The target is an SprT-like domain-containing protein from Halieaceae.

Target sequence: MKIIMRAGVTARDRDKALKWIKRCLREITLKHYELPADYAAARADIIVTLKRSGHRSSACAKGITIDLTPLQRGASSLLEYPAFAKDPVIGSRQPLTPELVLAGTIAHEVSHFVQYRYGPDTRWLSQTYRKPHGEGFQDIYRILRARVVNPHFC

Starting binder: MTPDELDDLVFDLRDIPPDDLEAFEAAKKEALEAVESTDFGDEPDERELFYVAIGMYFENFIDDWREANQ

The predicted pose of the binder on its target:
Amino acid sequence: MKIIMRAGVTARDRDKALKWIKRCLREITLKHYELPADYAAARADIIVTLKRSGHRSSACAKGITIDLTPLQRGASSLLEYPAFAKDPVIGSRQPLTPELVLAGTIAHEVSHFVQYRYGPDTRWLSQTYRKPHGEGFQDIYRILRARVVNPHFC
Amino acid sequence: MTPDELDDLVFDLRDIPPDDLEAFEAAKKEALEAVESTDFGDEPDERELFYVAIGMYFENFIDDWREANQ
């Protein structure tokens, strides 16, 4: 894992984000196809960019970009896309602590990373990975929300 | 241009309507030129991430464009 820290990112906020990123990455490989080499590659090769721009977090096949502004702003709502906002597992949630809002955001972007990194070479993903919030994404995100993030909700 | 400003420029490719290939190609060219001209200091991996993201957004767009033109 490589960490790129943009201006304004503190070591404290970095450590919070890395905790949740590592938890999400560990959980995914236990559920998605029999590729131990892919697990090692996902953890060794991922590039994590941390920023404080106040703009959207994102992902691609090589890494994730996480905006940390919600920690400083005291965000209390994890908002999701209308297509699944009411889903009992991957839907929107409030009220949450800012760290748990961040954890949900990280799970969302790690799900995109897995979707894009492994989609071309993974049979059950290869037909859906190009739809950003399609079934492939939602299946991965459901694992992370159910096992890593949602158990910490009050 | 800063890397944070470049994020927004690249991310906006997702908002281009899928029936307008010419608009996407023009915005993609602008984004690639901006990535090439941005100073990432000693962090070349940041530039590579932008190229990967642009390529993925293009693949997603082309799939949607093909559906819109069937």

All structures and changes in binding described here are computed predictions rather than experimental observations.

## Candidate 1: A53Y/M56Y

A53Y/M56Y places two tyrosines on the binder's third helix, where A53 only grazes target C60 and M56 rests against target C60 and Y116. The candidate is predicted to bind far more weakly than the starting design, which remains the running best. No reliable bound arrangement emerges. Two large rings may crowd the surface around C60, although the pair does not show how much each contributes.

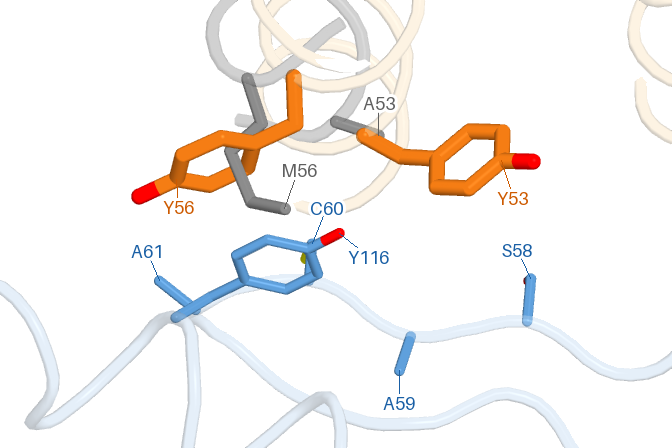
A53Y/M56Y near target S58, C60 and Y116, with old side chains in gray, new ones in orange and target residues in blue. The close-ups each come from a single predicted structure, whose polar contacts are dashed; a bond that most other predictions lack is treated as absent in the text.

## Candidate 2: D7G

On the binder's first helix, D7G removes an aspartate that forms salt bridges with target R6 and K51. This mutation alone is expected to reduce affinity greatly, and the binder's position becomes uncertain. The likely cause is the loss of a carboxylate that serves two positive charges at once. Glycine may also loosen the helix.

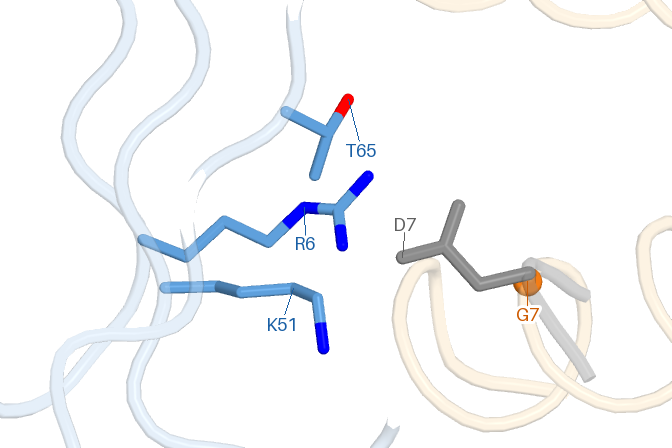
D7G beside target R6, K51 and T65.

## Candidate 3: E48Y/L49K

E48Y/L49K alters neighbours on the binder's third helix: E48 pairs with target K62, and L49 lies against target I47 and K62. Much weaker binding is predicted, with no dependable model of the complex. Together the mutations remove an acid and put a positive charge in a hydrophobic contact beside a target lysine, plausibly turning attraction into repulsion.

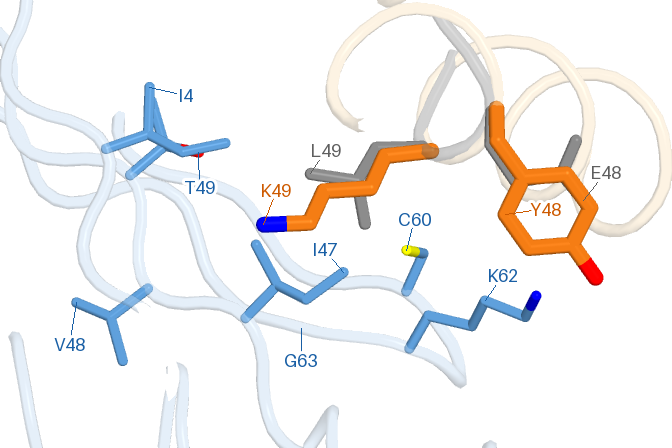
E48Y/L49K overlaid on the earlier pose, near target I47, T49 and K62.

## Candidate 4: D7S/E48Y

D7S/E48Y replaces two binder acids, the partner of target R6 and K51 and the partner of target K62. The pair is expected to reduce affinity sharply, and the binder cannot be placed with confidence. Serine and tyrosine can form hydrogen bonds, but their neutral hydroxyls probably make poor substitutes for charge at one or both sites.

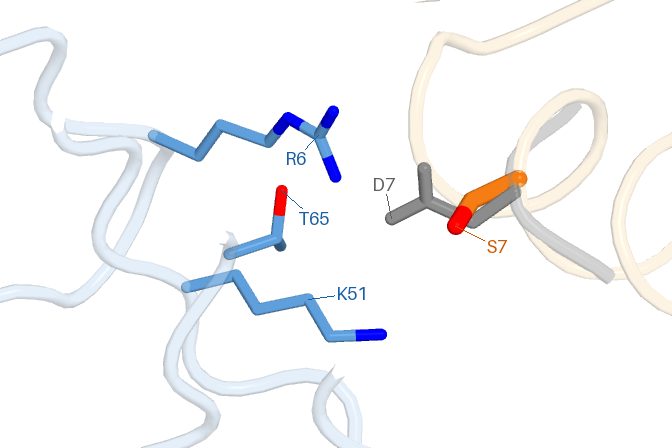
D7S overlaid on the earlier pose, beside target R6, K51 and T65.

## Candidate 5: P3Q/D7Q

P3Q/D7Q changes first-helix residues that both meet target R6, P3 through packing and D7 through a salt bridge, alongside its bridge to target K51. This candidate is predicted to bind far more weakly, and its contacts are unresolved. Glutamine is polar and suits a helix, so the result adds to the suspicion that position 7 needs its charge, though the loss of proline may also matter.

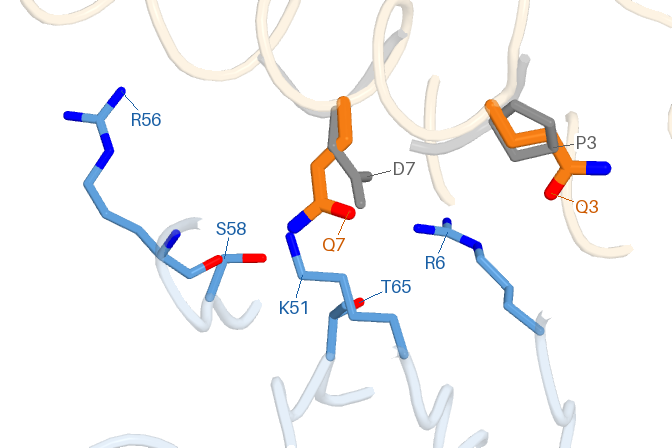
P3Q/D7Q overlaid on the earlier pose, near target R6, K51 and R56.

## Candidate 6: F11H/A53H

F11H/A53H puts a histidine on each of the binder's first and third helices. Beforehand, F11 lies against target R56 and S58, while A53 scarcely reaches target C60. The pair is expected to enhance affinity, and this candidate becomes the running best, carrying both histidines forward.

H11 keeps the contact with S58 but gives up R56. H53 forms a hydrogen bond to S58 and packs against target A59 and C60. Elsewhere, binder D7 settles against target K51, and binder R14 gains a hydrogen bond to the backbone of target S57. A compact ring with polar nitrogens seems well suited to a strand that offers both a hydroxyl and a packing surface. Neither histidine is tested alone, so the credit belongs to the pair.

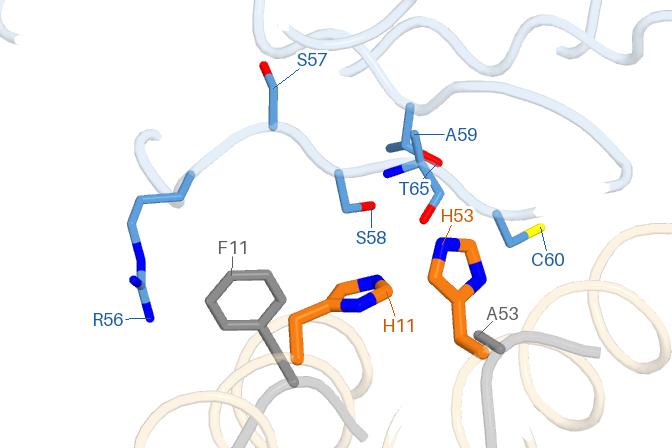
F11H/A53H along target R56, S57, S58, A59 and C60.

## Candidate 7: R14V/E46H

R14V/E46H affects two binder helices. On the first, R14 bonds to the backbone of target S57 while sitting near the like charge of target R56. On the third, E46 rests on target I4 and pairs with target R6. Predicted binding is far weaker than for the running best, and no trustworthy pose is found. Any relief of repulsion from R56 is apparently outweighed, perhaps by the loss of the salt bridge, the backbone bond or both.

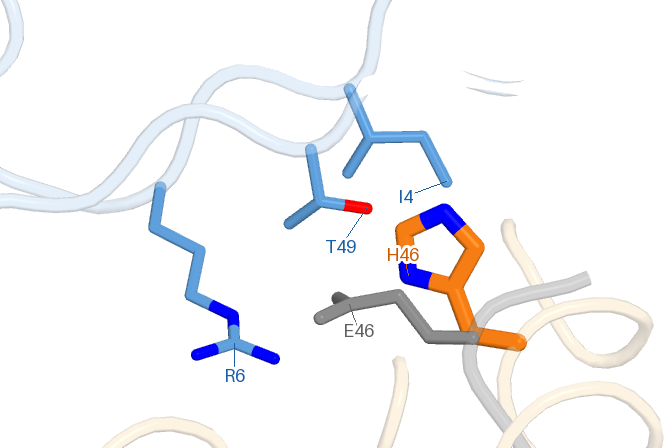
E46H overlaid on the earlier pose, near target I4, R6 and T49.

## Candidate 8: L49I

L49I moves the branch point of the third-helix side chain that touches target I47 and K62. Affinity is expected to stay about the same, and the running best keeps leucine.

I49 holds on to I47 but not K62. The salt bridge from binder E48 to K62 and the hydrogen bond from binder H53 to target S58 also disappear, while binder D45 gains packing against I47. The site seems to accept either aliphatic shape, and neither lost polar contact appears indispensable.

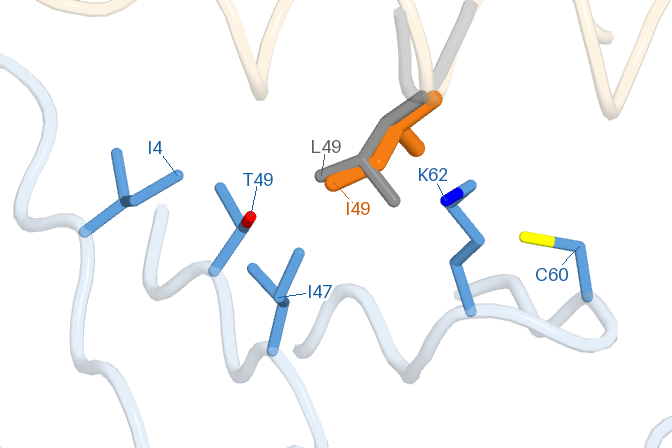
L49I among target I4, I47, C60 and K62.

## Candidate 9: D4E

D4E lengthens a first-helix acid that pairs with target R6 and leans on target S53. The candidate is predicted to bind about as tightly as the running best and is not adopted. E4 merely brushes target R6, A7 and S53, while farther away binder N60 gains a hydrogen bond to target Y116. The salt bridge at position 4 may matter less than those at position 7, or the new bond may offset its loss.

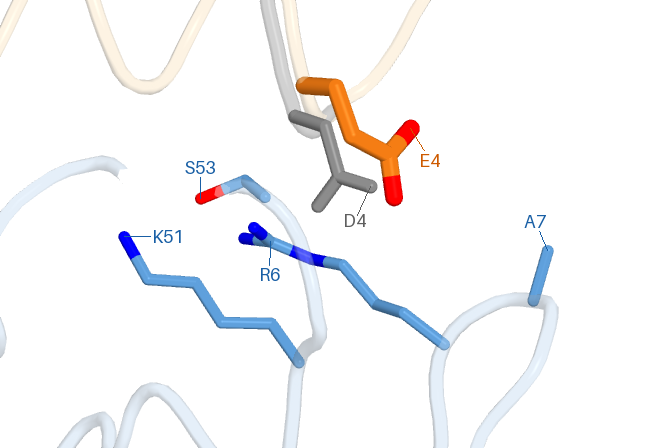
D4E beside target R6, A7 and S53.

## Candidate 10: M56I

M56I exchanges the flexible third-helix methionine, which lies on target C60 and Y116, for a branched residue of similar size. Little change in affinity is expected, so methionine stays. I56 touches the same two residues, with added contacts from binder D45 to target I47 and from binder N60 to Y116. Moderate hydrophobic bulk appears sufficient here, with no special need for sulfur.

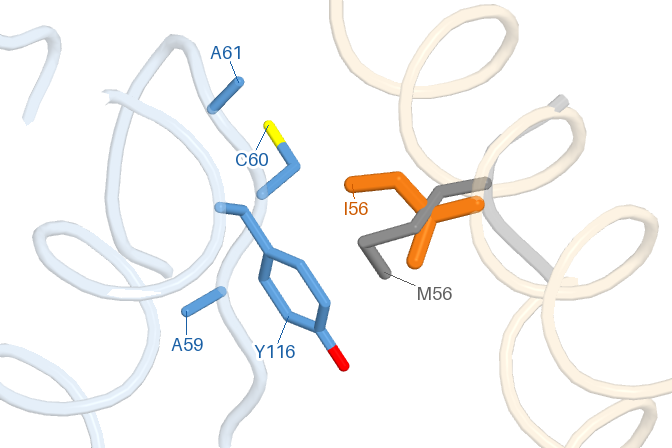
M56I near target C60, A61 and Y116.

## Candidate 11: D7Y/R14L

D7Y/R14L removes opposite charges from the binder's first helix. D7 bridges target R6 and K51, and R14 reaches the backbone of target S57. The mutations are expected to reduce affinity greatly, leaving no well-defined complex. Although the binder's net charge is preserved, tyrosine cannot supply the local ion pairs. That reading fits every earlier replacement of D7, but R14L may add to the cost.

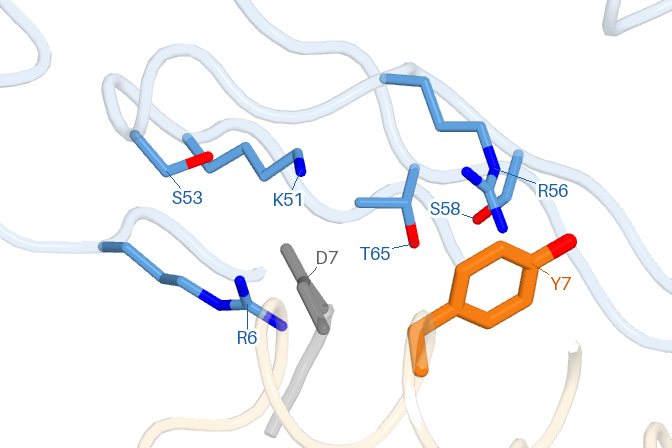
D7Y among target R6, K51, S53 and R56.

## Candidate 12: E43Y/E46H

E43Y/E46H replaces two binder glutamates that lie against target I4. E43, in the loop before the third helix, pairs with target K2, and E46 pairs with target R6. The candidate is predicted to bind much more weakly, and its placement is uncertain. Rings could in principle cover I4, but they would not replace the negative charges facing K2 and R6. E46H has now appeared in two large predicted losses, each time with another mutation.

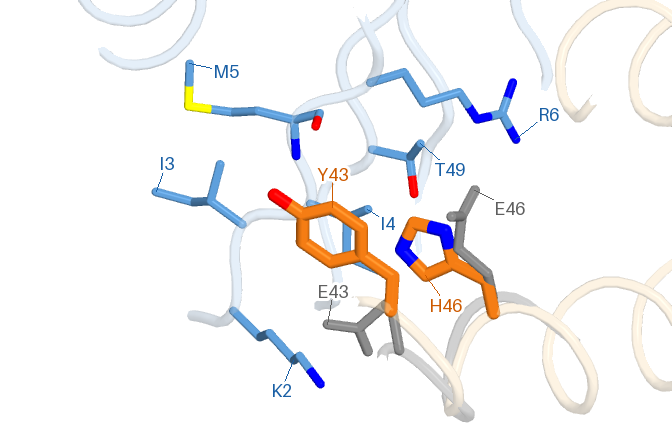
E43Y/E46H overlaid on the earlier pose, beside target K2, I4 and R6.

## Candidate 13: D4E/E43W

D4E/E43W changes the binder aspartate that meets target R6 and S53, together with the loop glutamate that meets target K2 and I4. Weaker binding is predicted.

W43 still packs against I4 but cannot form the salt bridge with K2, and E4 makes only glancing contacts. On the first helix, D8 also loses its hold on target H55, and D12 its salt bridge to target R56. Since D4E alone has little effect, suspicion falls on the tryptophan or on the combination.

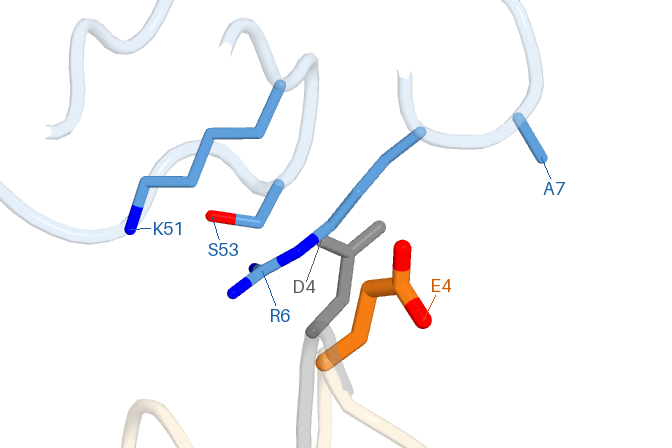
D4E with target R6, A7, K51 and S53.

## Candidate 14: R14K

R14K keeps the positive charge of the first-helix residue that bonds to the backbone of target S57 near target R56. Affinity is expected to be essentially unchanged, and arginine is retained. K14 remains close to R56 but lacks the backbone bond. Binder D7 loses its packing against target K51, while binder D45 gains packing against target I47. The backbone bond therefore looks dispensable, at least when the charge is kept.

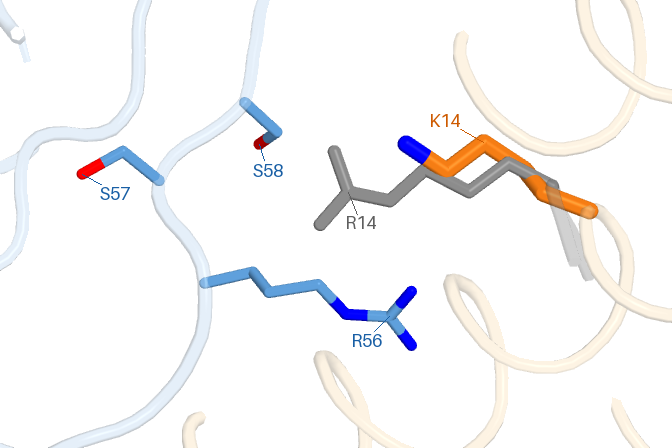
R14K next to target R56, S57 and S58.

## Candidate 15: E43L

E43L puts a hydrophobic side chain in place of the binder's loop acid, which pairs with target K2 and rests on target I4. The mutation is expected to reduce affinity. L43 has no salt bridge and hardly reaches I4, and new packing between binder D45 and target I47 does not make up the difference. Together with the tyrosine and tryptophan candidates, this single change suggests that position 43 is valuable for its charge.

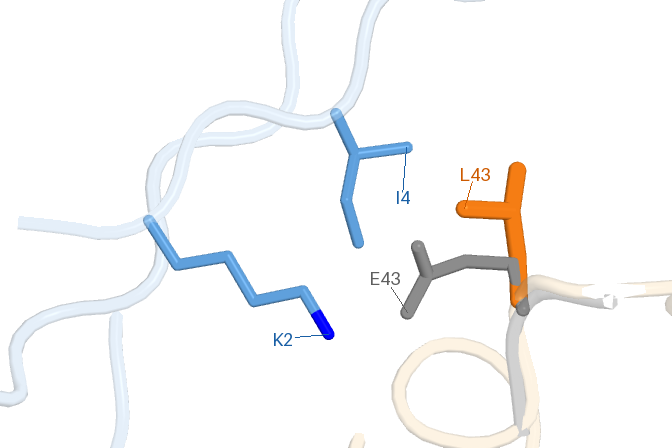
E43L beside target K2 and I4.

## Candidate 16: M56Y

M56Y, now on its own, enlarges the binder residue lying on target C60 and Y116. The candidate is predicted to bind more weakly than the running best.

Y56 keeps both contacts, packs against target A61 and forms a hydrogen bond to its backbone. Binder D45 and E48 also gain packing, while binder H11 loses contact with target S58. These mostly added contacts do not explain the outcome. One possibility, consistent with the tolerance for isoleucine, is that the larger ring disturbs the fit elsewhere.

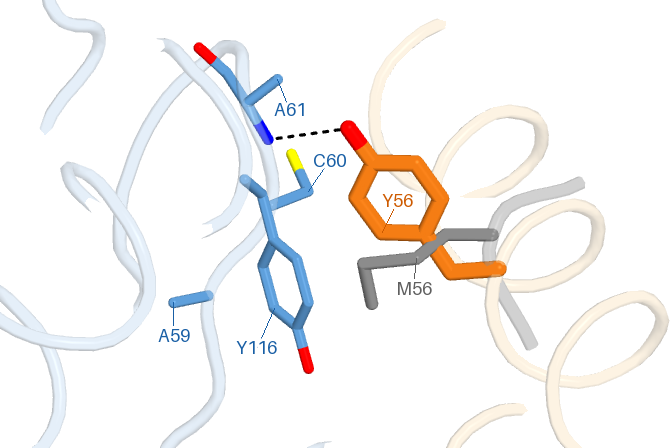
M56Y near target A59, C60, A61 and Y116.

## Candidate 17: D64A

D64A removes an acid near the end of the binder's third helix that forms a salt bridge with target K131. The mutation is expected to enhance affinity, and it joins the running best.

A64 makes no lasting contact with the target, but binder N60 now forms a hydrogen bond to target Y116 and packs against target R130. Alanine favors a helix more than aspartate does and may steady this segment, while an ion pair with a loop lysine may be worth little. The bond to Y116 is unlikely to be the whole reason, because it also appears with D4E and M56I without a predicted gain.

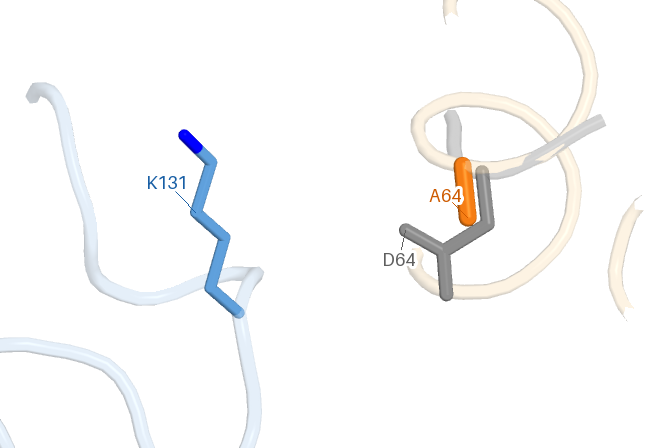
D64A beside target K131.

## The final design and what the target favors

The best design overall is candidate 17, which carries F11H/A53H/D64A. It is predicted to bind more tightly than the starting design, and its interface is modelled with confidence.

Final binder: MTPDELDDLVHDLRDIPPDDLEAFEAAKKEALEAVESTDFGDEPDERELFYVHIGMYFENFIDAWREANQ

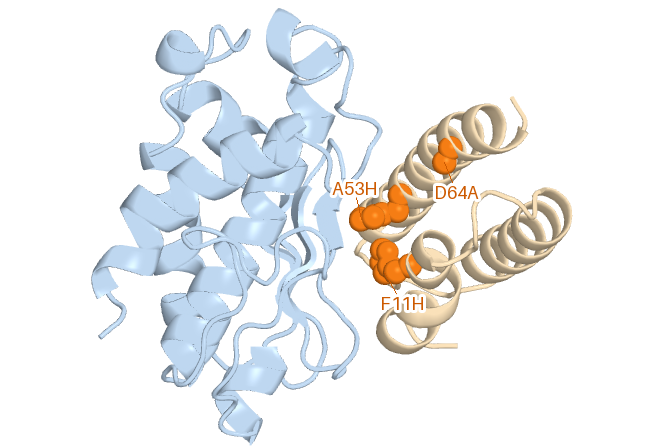
The final complex, with the target in pale blue, the binder in pale orange and the side chains of F11H/A53H/D64A as orange spheres.

The predictions favor a binder that places acids precisely against this target's basic residues. The clearest cases are binder D7, facing target R6 and K51, and binder E43, facing target K2. Binder E46 and E48, which pair with target R6 and K62 respectively, are also worth keeping, although that evidence comes only from combined mutations. Not every salt bridge is needed: position 4 tolerates a longer acid that loses its pairing, and position 64 does better as alanine, with binder D63 and E67 engaging target R130 and K131 in the final model.

Among these charges, the predictions favor side chains of moderate size. Leucine or isoleucine suits binder position 49 against target I47, and methionine or isoleucine suits position 56 against target C60 and Y116. Histidines at binder positions 11 and 53, taken together, suit the target strand from S58 to C60, and position 14 accepts arginine or lysine.

The changes to avoid are neutral replacements for binder D7 or E43, tyrosine at position 56, and the combination E48Y/L49K beside target K62. Extra contacts alone are a poor guide, since a bulkier residue can touch more of this target and still lower the predicted affinity.